# Designing a minibinder against the phosphocarrier protein HPr

This site on the phosphocarrier protein HPr from a Planctomycetota bacterium poses a mixed chemical problem. Hydrophobic side chains lie beside histidines, an arginine and exposed backbone, so a binder has to cover greasy surface without stranding polar groups. All structures and binding effects described here are computed, and none comes from an experiment.

Target sequence: MELRRTVHVVNEQGLHARPCHAVVAMALEYLAELSVCHGEYQVNGKSILSLMTLNAPQGTELLLVASGADAAQLLDVLEDLFRAGFAIGES

Starting binder: SDDIFDIFLKILENTDFKNPEGVEKALDRIFFIILEAVEKDDDDSEDVIKDMVKELGEYLKENAPDEYQDIFKEFFEKLLEAIENQ

The predicted pose of the binder on its target:
């Protein structure tokens, strides 16, 4: 039912507004609900303002929690996004 | 640019200011749209987007309840910070 995936913030600037936008833009393409957790602190992964409150610097371990029909697919793409350090192509 | 401002007005017109959760969702959506616009454009668009943010601020000063003005001030500070930290 609920799926979980551990990710790390690998980019030097941390989880600032631009990475948070990238997470939300990706997550909005999926039906699954998404939460992002740092320890006991949990935020809505489809809210850019909520994600920014994590203020997670480089090296932070986060837990992605997703539920819904396409939760596994969402977690797979988000894991890749975090692994790439939010470097989603030249633009 | 007129299209983006019109989108903001529509979001705000559909917002029930008696419901704090609805206000939070409206601001979240506006923040996302502005950052999406900044991601598509160069540094030259930063001034245009900042002018649009100032226009939104004046609209909210004149049209939104007084009890939300502190929340809007904090929102705009965060938004301008996010635009500049590209």
């Amino acid at each position: 039912m609920e799926l979980r995936r551990t990710v790390h913030v690998v980019n030097e600037q941390g989880l600032h507004a631009r990475p948070c936008h990238a997470v939300v833009a990706m997550a909005l393409e999926y039906l699954a609900e998404l939460s992002v957790c740092h320890g006991e602190y949990q935020v809505n992964g489809k809210s850019i303002l909520s994600l920014m409150t994590l203020n997670a610097p480089q090296g932070t371990e986060l837990l992605l929690v997703a539920s819904g029909a396409d939760a596994a697919q969402l977690l797979d793409v988000l894991e890749d996004l975090f692994r790439a350090g939010f470097a989603i192509g030249e633009s | 640019s007129d299209d983006i401002f019109d989108i903001f007005l529509k979001i705000l017109e559909n917002t029930d200011f008696k419901n704090p959760e609805g206000v939070e969702k409206a601001l979240d959506r506006i923040f996302f749209i502005i950052l999406e616009a900044v991601e598509k454009d160069d540094d030259d668009s930063e001034d245009v987007i900042k002018d649009m943010v100032k226009e939104l601020g004046e609209y909210l000063k004149e049209n939104a309840p007084d009890e939300y003005q502190d929340i809007f001030k904090e929102f705009f500070e965060k938004l301008l910070e996010a635009i500049e930290n590209q």

The starting binder works mainly through helix 2. Its D28 hydrogen-bonds to target S47 and the backbone of I48 and L49, and its E39 forms a salt bridge with target R18. Between them, binder F31, F32, L35 and E36 lie across two target helices, while F75 on binder helix 4 rests against target L49.

## 1. E39L

What happens when E39L puts leucine in place of a helix 2 glutamate?

Prediction: The modelled interaction gets stronger. The salt bridge to target R18 gives way to packing against both R18 and H21. Arginine's long stem and histidine's ring offer surface that a leucine can cover, which may be worth more than an exposed charge pair. E39L is carried forward.

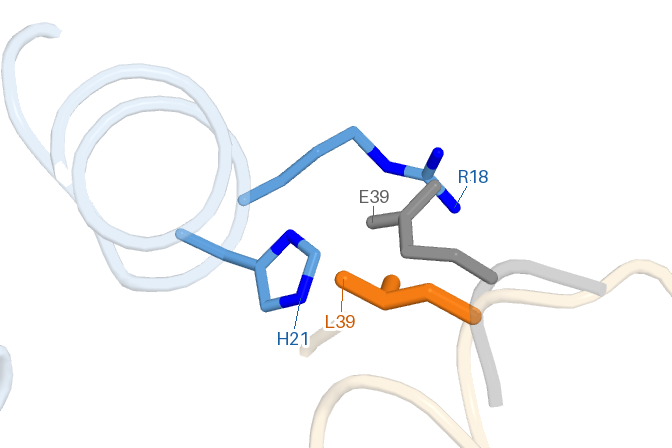
E39L beside target R18 and H21, with the old side chain gray, the new one orange and target residues blue. Throughout, dashed lines are the polar contacts of just the one model drawn; the text follows the consensus of the predictions, so the two can differ.

## 2. D28T/F31I/F32L

How does helix 2 respond to D28T/F31I/F32L?

Prediction: This variant is strongly disfavored by the calculation, and no reliable binding arrangement emerges. It removes the hydrogen-bonding carboxylate of D28 and two rings: F31, which covers target I48, L49 and M52, and F32, which covers target H21, V24, A25, L28 and I48. No single mutation can be blamed.

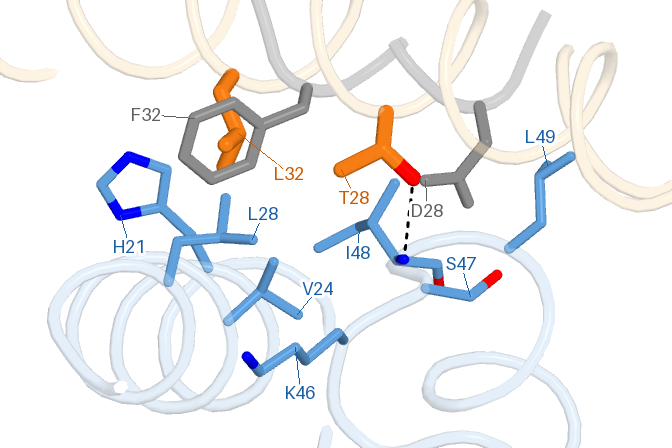
D28T/F32L with target H21, V24, L28 and K46 through L49.

## 3. E36T

Does a shorter, uncharged side chain in helix 2, E36T, make a difference?

Prediction: It is predicted to be neutral. Threonine keeps the packing against target H21 and adds a hydrogen bond to it, which perhaps only repays the cost of displacing water. The best design so far keeps E36.

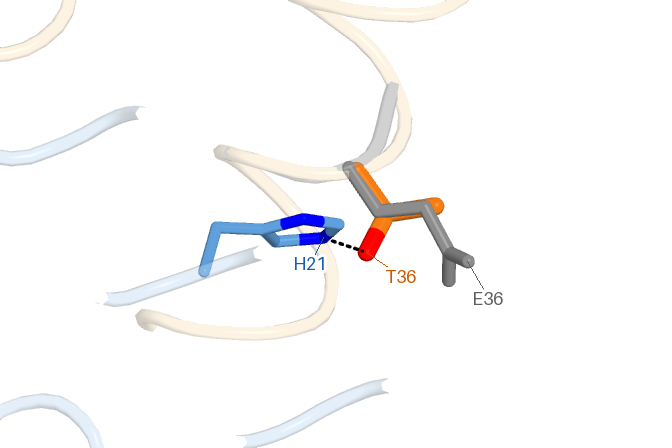
E36T next to target H21.

## 4. F31W

What does a larger aromatic ring, F31W, do in helix 2?

Prediction: The modelled interaction gets much weaker. Tryptophan still meets target I48 and L49 but loses M52. Its bulkier ring probably cannot settle on this hydrophobic patch as phenylalanine does, and F31 stays.

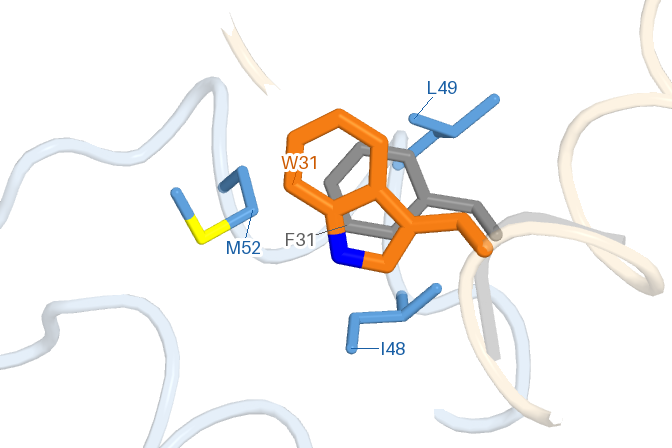
F31W with target I48, L49 and M52.

## 5. D3E

What follows from lengthening an acidic side chain in helix 1 with D3E?

Prediction: The mutation is predicted to be harmless but brings no gain. Neither residue makes lasting contact with the target, and the charge is unchanged. It is not adopted.

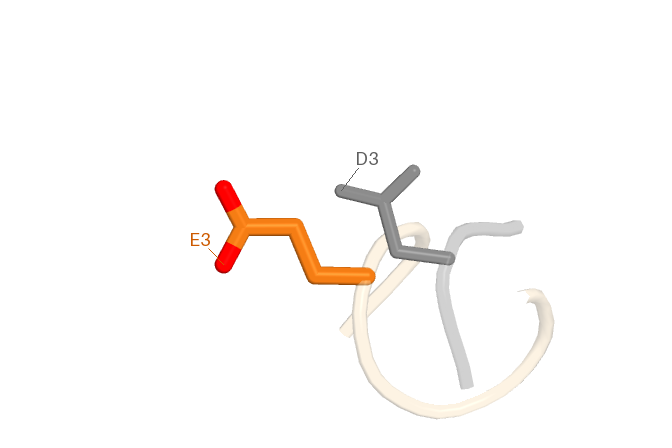
D3E, with no target residue near enough to draw.

## 6. D28E

How does the same exchange fare in helix 2, as D28E?

Prediction: It is far inferior by the score. Glutamate keeps the hydrogen bonds to target S47 and the I48 and L49 backbone, along with the packing, so the contacts do not explain the loss. The extra methylene may make those bonds possible only with strain. D28 remains.

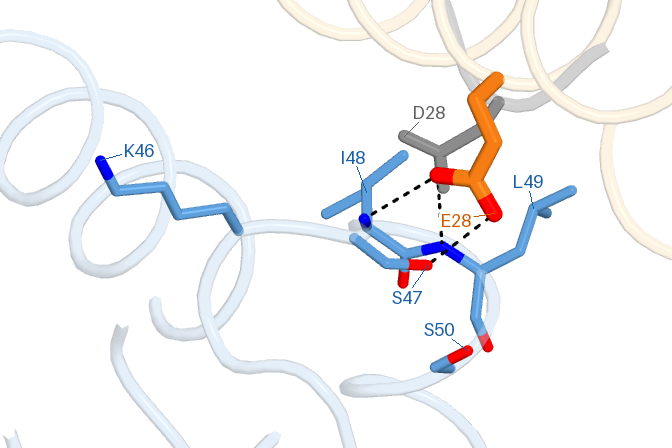
D28E beside target K46 through S50.

## 7. L27F

What is the effect of L27F, an aromatic substitution in helix 2?

Prediction: It is predicted to be harmful. Both side chains only graze target L49, and binder L35 gains contact with target I48, so the interface offers no clear cause. The ring may disturb the binder's own packing. L27 is retained.

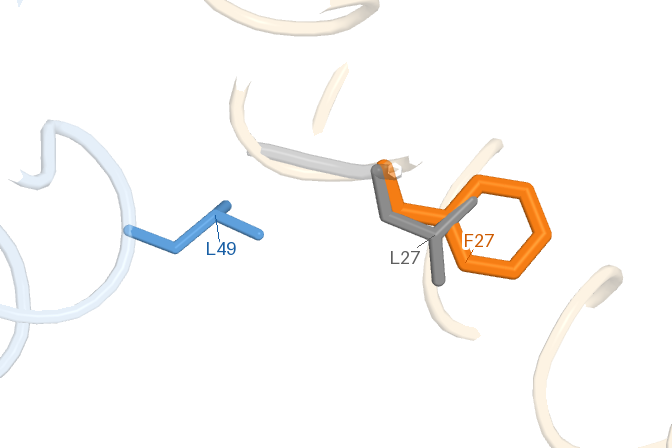
L27F near target L49.

## 8. D28Q

What if D28Q replaces the helix 2 aspartate with a neutral amide?

Prediction: The calculation strongly disfavors it and cannot place the binder with confidence. Glutamine is both longer and uncharged, and either difference could upset the hydrogen bonds that aspartate makes around target S47. The variant is dropped.

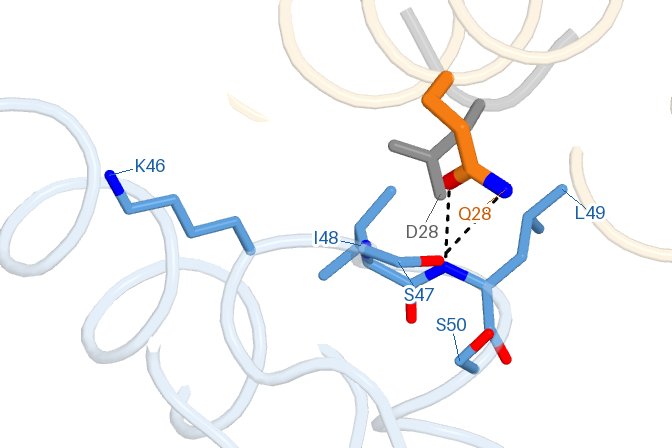
D28Q with target K46 through S50.

## 9. Q86P

Does Q86P, at the binder's C-terminus, matter?

Prediction: It is predicted to be beneficial. Glutamine's hydrogen bond to target R18 is replaced by one from the binder backbone to target H16. Proline restricts backbone motion and may hold the chain end in a useful position. Q86P joins E39L in the best design so far.

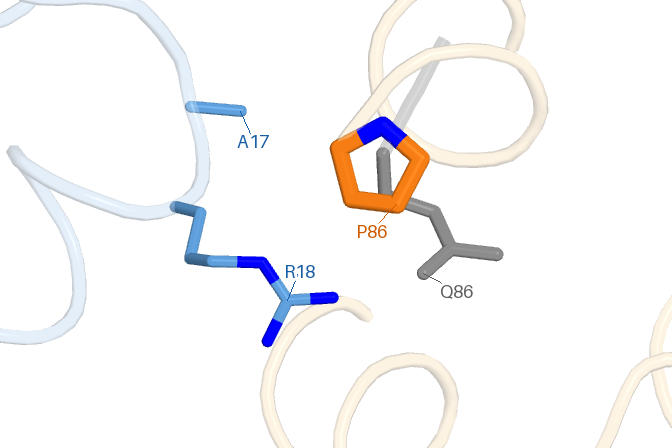
Q86P with target A17 and R18.

## 10. L27I

How does L27I, a swap between isomers in helix 2, compare?

Prediction: The modelled interaction gets weaker. Position 27 still only brushes target L49, but binder F75 loses its contact with that residue, while binder L35 gains one with target I48. Branching close to the backbone may shift the binder's helices against each other. Leucine stays.

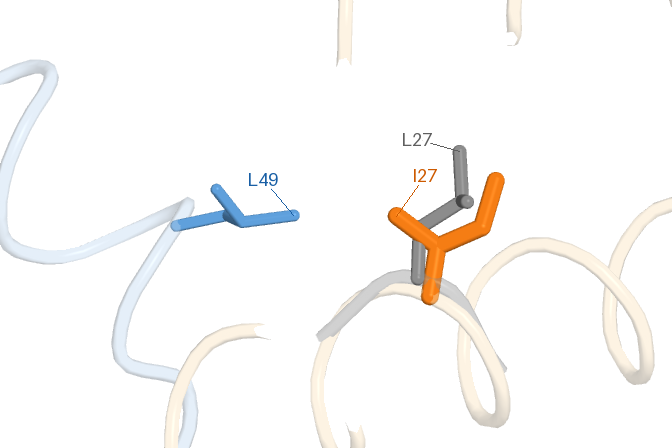
L27I near target L49.

## 11. L27V/F31L/L39A

What comes of shrinking three helix 2 side chains with L27V/F31L/L39A?

Prediction: The combination is predicted to be highly deleterious. Binder L31 misses target M52, and A39 scarcely reaches target R18 and H21. New contacts appear, from binder V27, L35 and E36 to target L49, I48 and H21 respectively, but they apparently cannot offset the lost coverage. None of these mutations is kept.

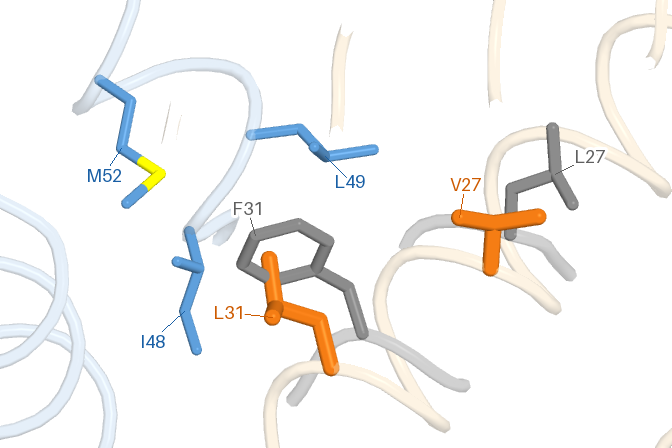
L27V/F31L with target I48, L49 and M52.

## 12. I4L/L35M/E36T

How does I4L/L35M/E36T, spanning helices 1 and 2, fare?

Prediction: It is superior by the score. Binder L35 lies against target A17 and H21, whereas M35 lies against H21 and I48, and binder F32 gives up its own contact with I48. T36 hydrogen-bonds to target H21 in place of glutamate's packing, and position 4 has no lasting target contact either way.

Flexible methionine may fit well between the two target helices. E36T alone is neutral in an earlier design, which makes L35M a plausible contributor, but no variant isolates it. All three mutations are carried forward.

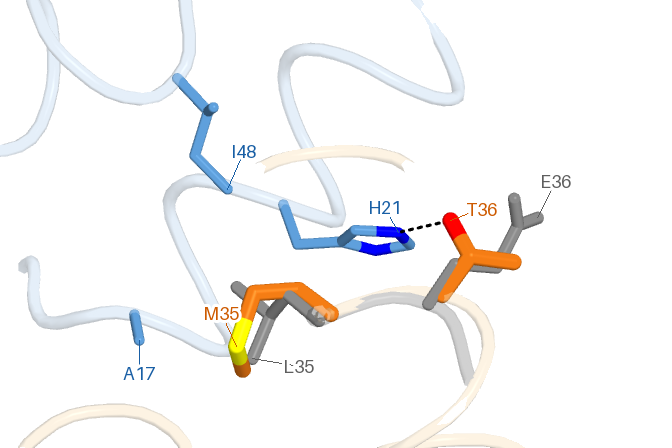
L35M/E36T with target A17, H21 and I48.

## 13. L27A/A82S/P86A

What does L27A/A82S/P86A do by altering helix 2, helix 4 and the chain end?

Prediction: The modelled interaction becomes far weaker. In the best design so far, the P86 backbone hydrogen-bonds to target H16 and also to the R18 backbone. Alanine trades both bonds for packing on target A17. Binder A27 still grazes target L49, and position 82 shifts its faint contact from target A17 to M52. The lost bonds and a less well filled binder core could both contribute. The variant is set aside.

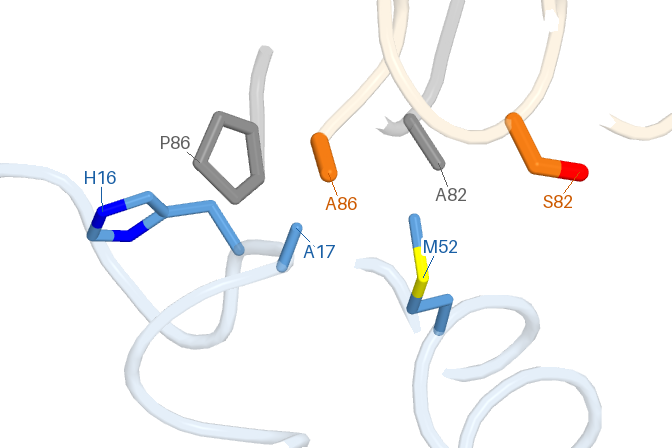
A82S/P86A with target H16, A17 and M52, the old binder overlaid on the new pose.

## 14. F31L

What is the effect of F31L on its own in helix 2?

Prediction: It is disfavored by the calculation. Leucine keeps target I48 and L49 but, like tryptophan, loses M52. With both a smaller and a larger residue falling short, the patch seems to suit phenylalanine's particular shape. F31 is kept.

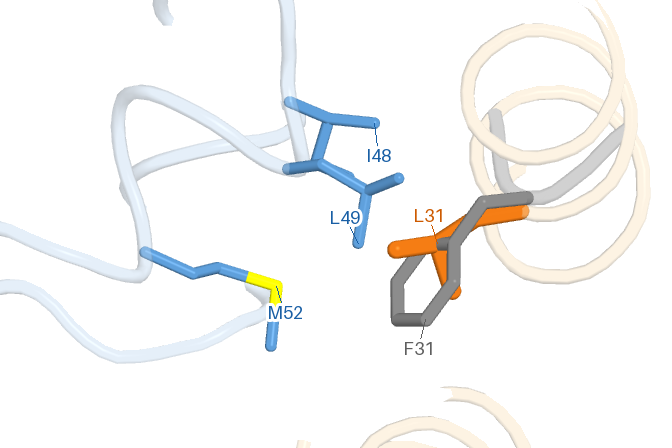
F31L against target I48, L49 and M52.

## 15. D28N

How does D28N, which keeps the length but removes the charge, perform?

Prediction: It is predicted to be deleterious. Asparagine still hydrogen-bonds to target S47 and the I48 backbone but loses the L49 backbone, probably because one acceptor oxygen has become a donor group. The penalty is milder than those of glutamate and glutamine in an earlier design, suggesting that length matters as well as charge. D28 stays.

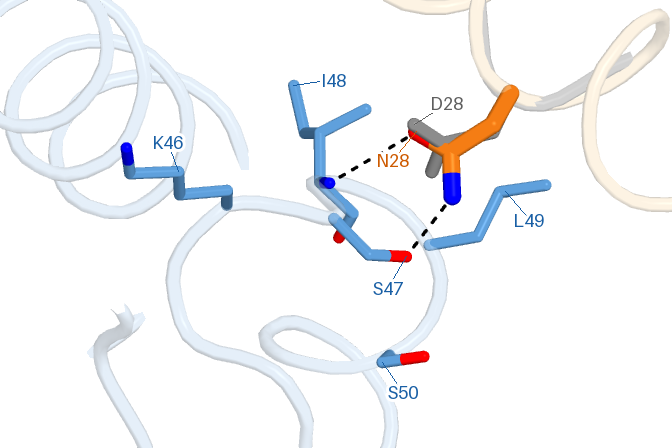
D28N beside target K46 through S50.

## 16. K40A

What happens when K40A removes a positive charge from helix 2?

Prediction: The modelled interaction is essentially unchanged. Neither lysine nor alanine holds a contact with the target here, and the mutation is not taken up.

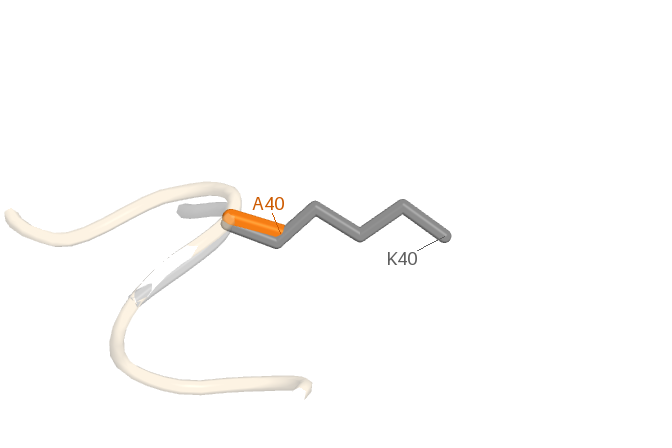
K40A, with no target residue close enough to show.

## The best design and what the target wants

The best design overall carries I4L/L35M/E36T/E39L/Q86P. It is far superior to the start by the score, and its interface is predicted with confidence.

Final binder: SDDLFDIFLKILENTDFKNPEGVEKALDRIFFIIMTAVLKDDDDSEDVIKDMVKELGEYLKENAPDEYQDIFKEFFEKLLEAIENP

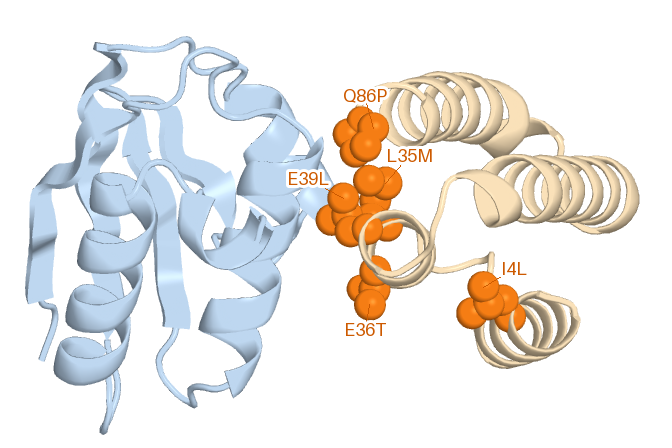
The final complex, with the target pale blue, the binder pale orange and side chains that differ from the start as orange spheres.

The predictions favor a short carboxylate at binder position 28, where aspartate accepts hydrogen bonds from target S47 and the backbone of I48 and L49. Beside it they favor a hydrophobic stripe along binder helix 2: F31 on target I48, L49 and M52, F32 on target H21, V24, A25 and L28, and M35 on target H21 and I48. F32 and M35 are less firmly established, since neither position is varied alone. At position 39, leucine covering target R18 and H21 is preferred to a salt-bridging glutamate.

Around this stripe, the favored design has F75 against target L49, a small hydrogen-bonding T36 at target H21 (neutral by itself), and a terminal proline whose backbone engages target H16 and R18. Binder L27 is best left in place despite its faint contact.

The calculations argue against lengthening or neutralizing D28, resizing F31, reshaping L27 or shrinking several interface side chains at once. The mutations tried at binder positions 3 and 40, which lack lasting target contacts, are predicted to make little difference.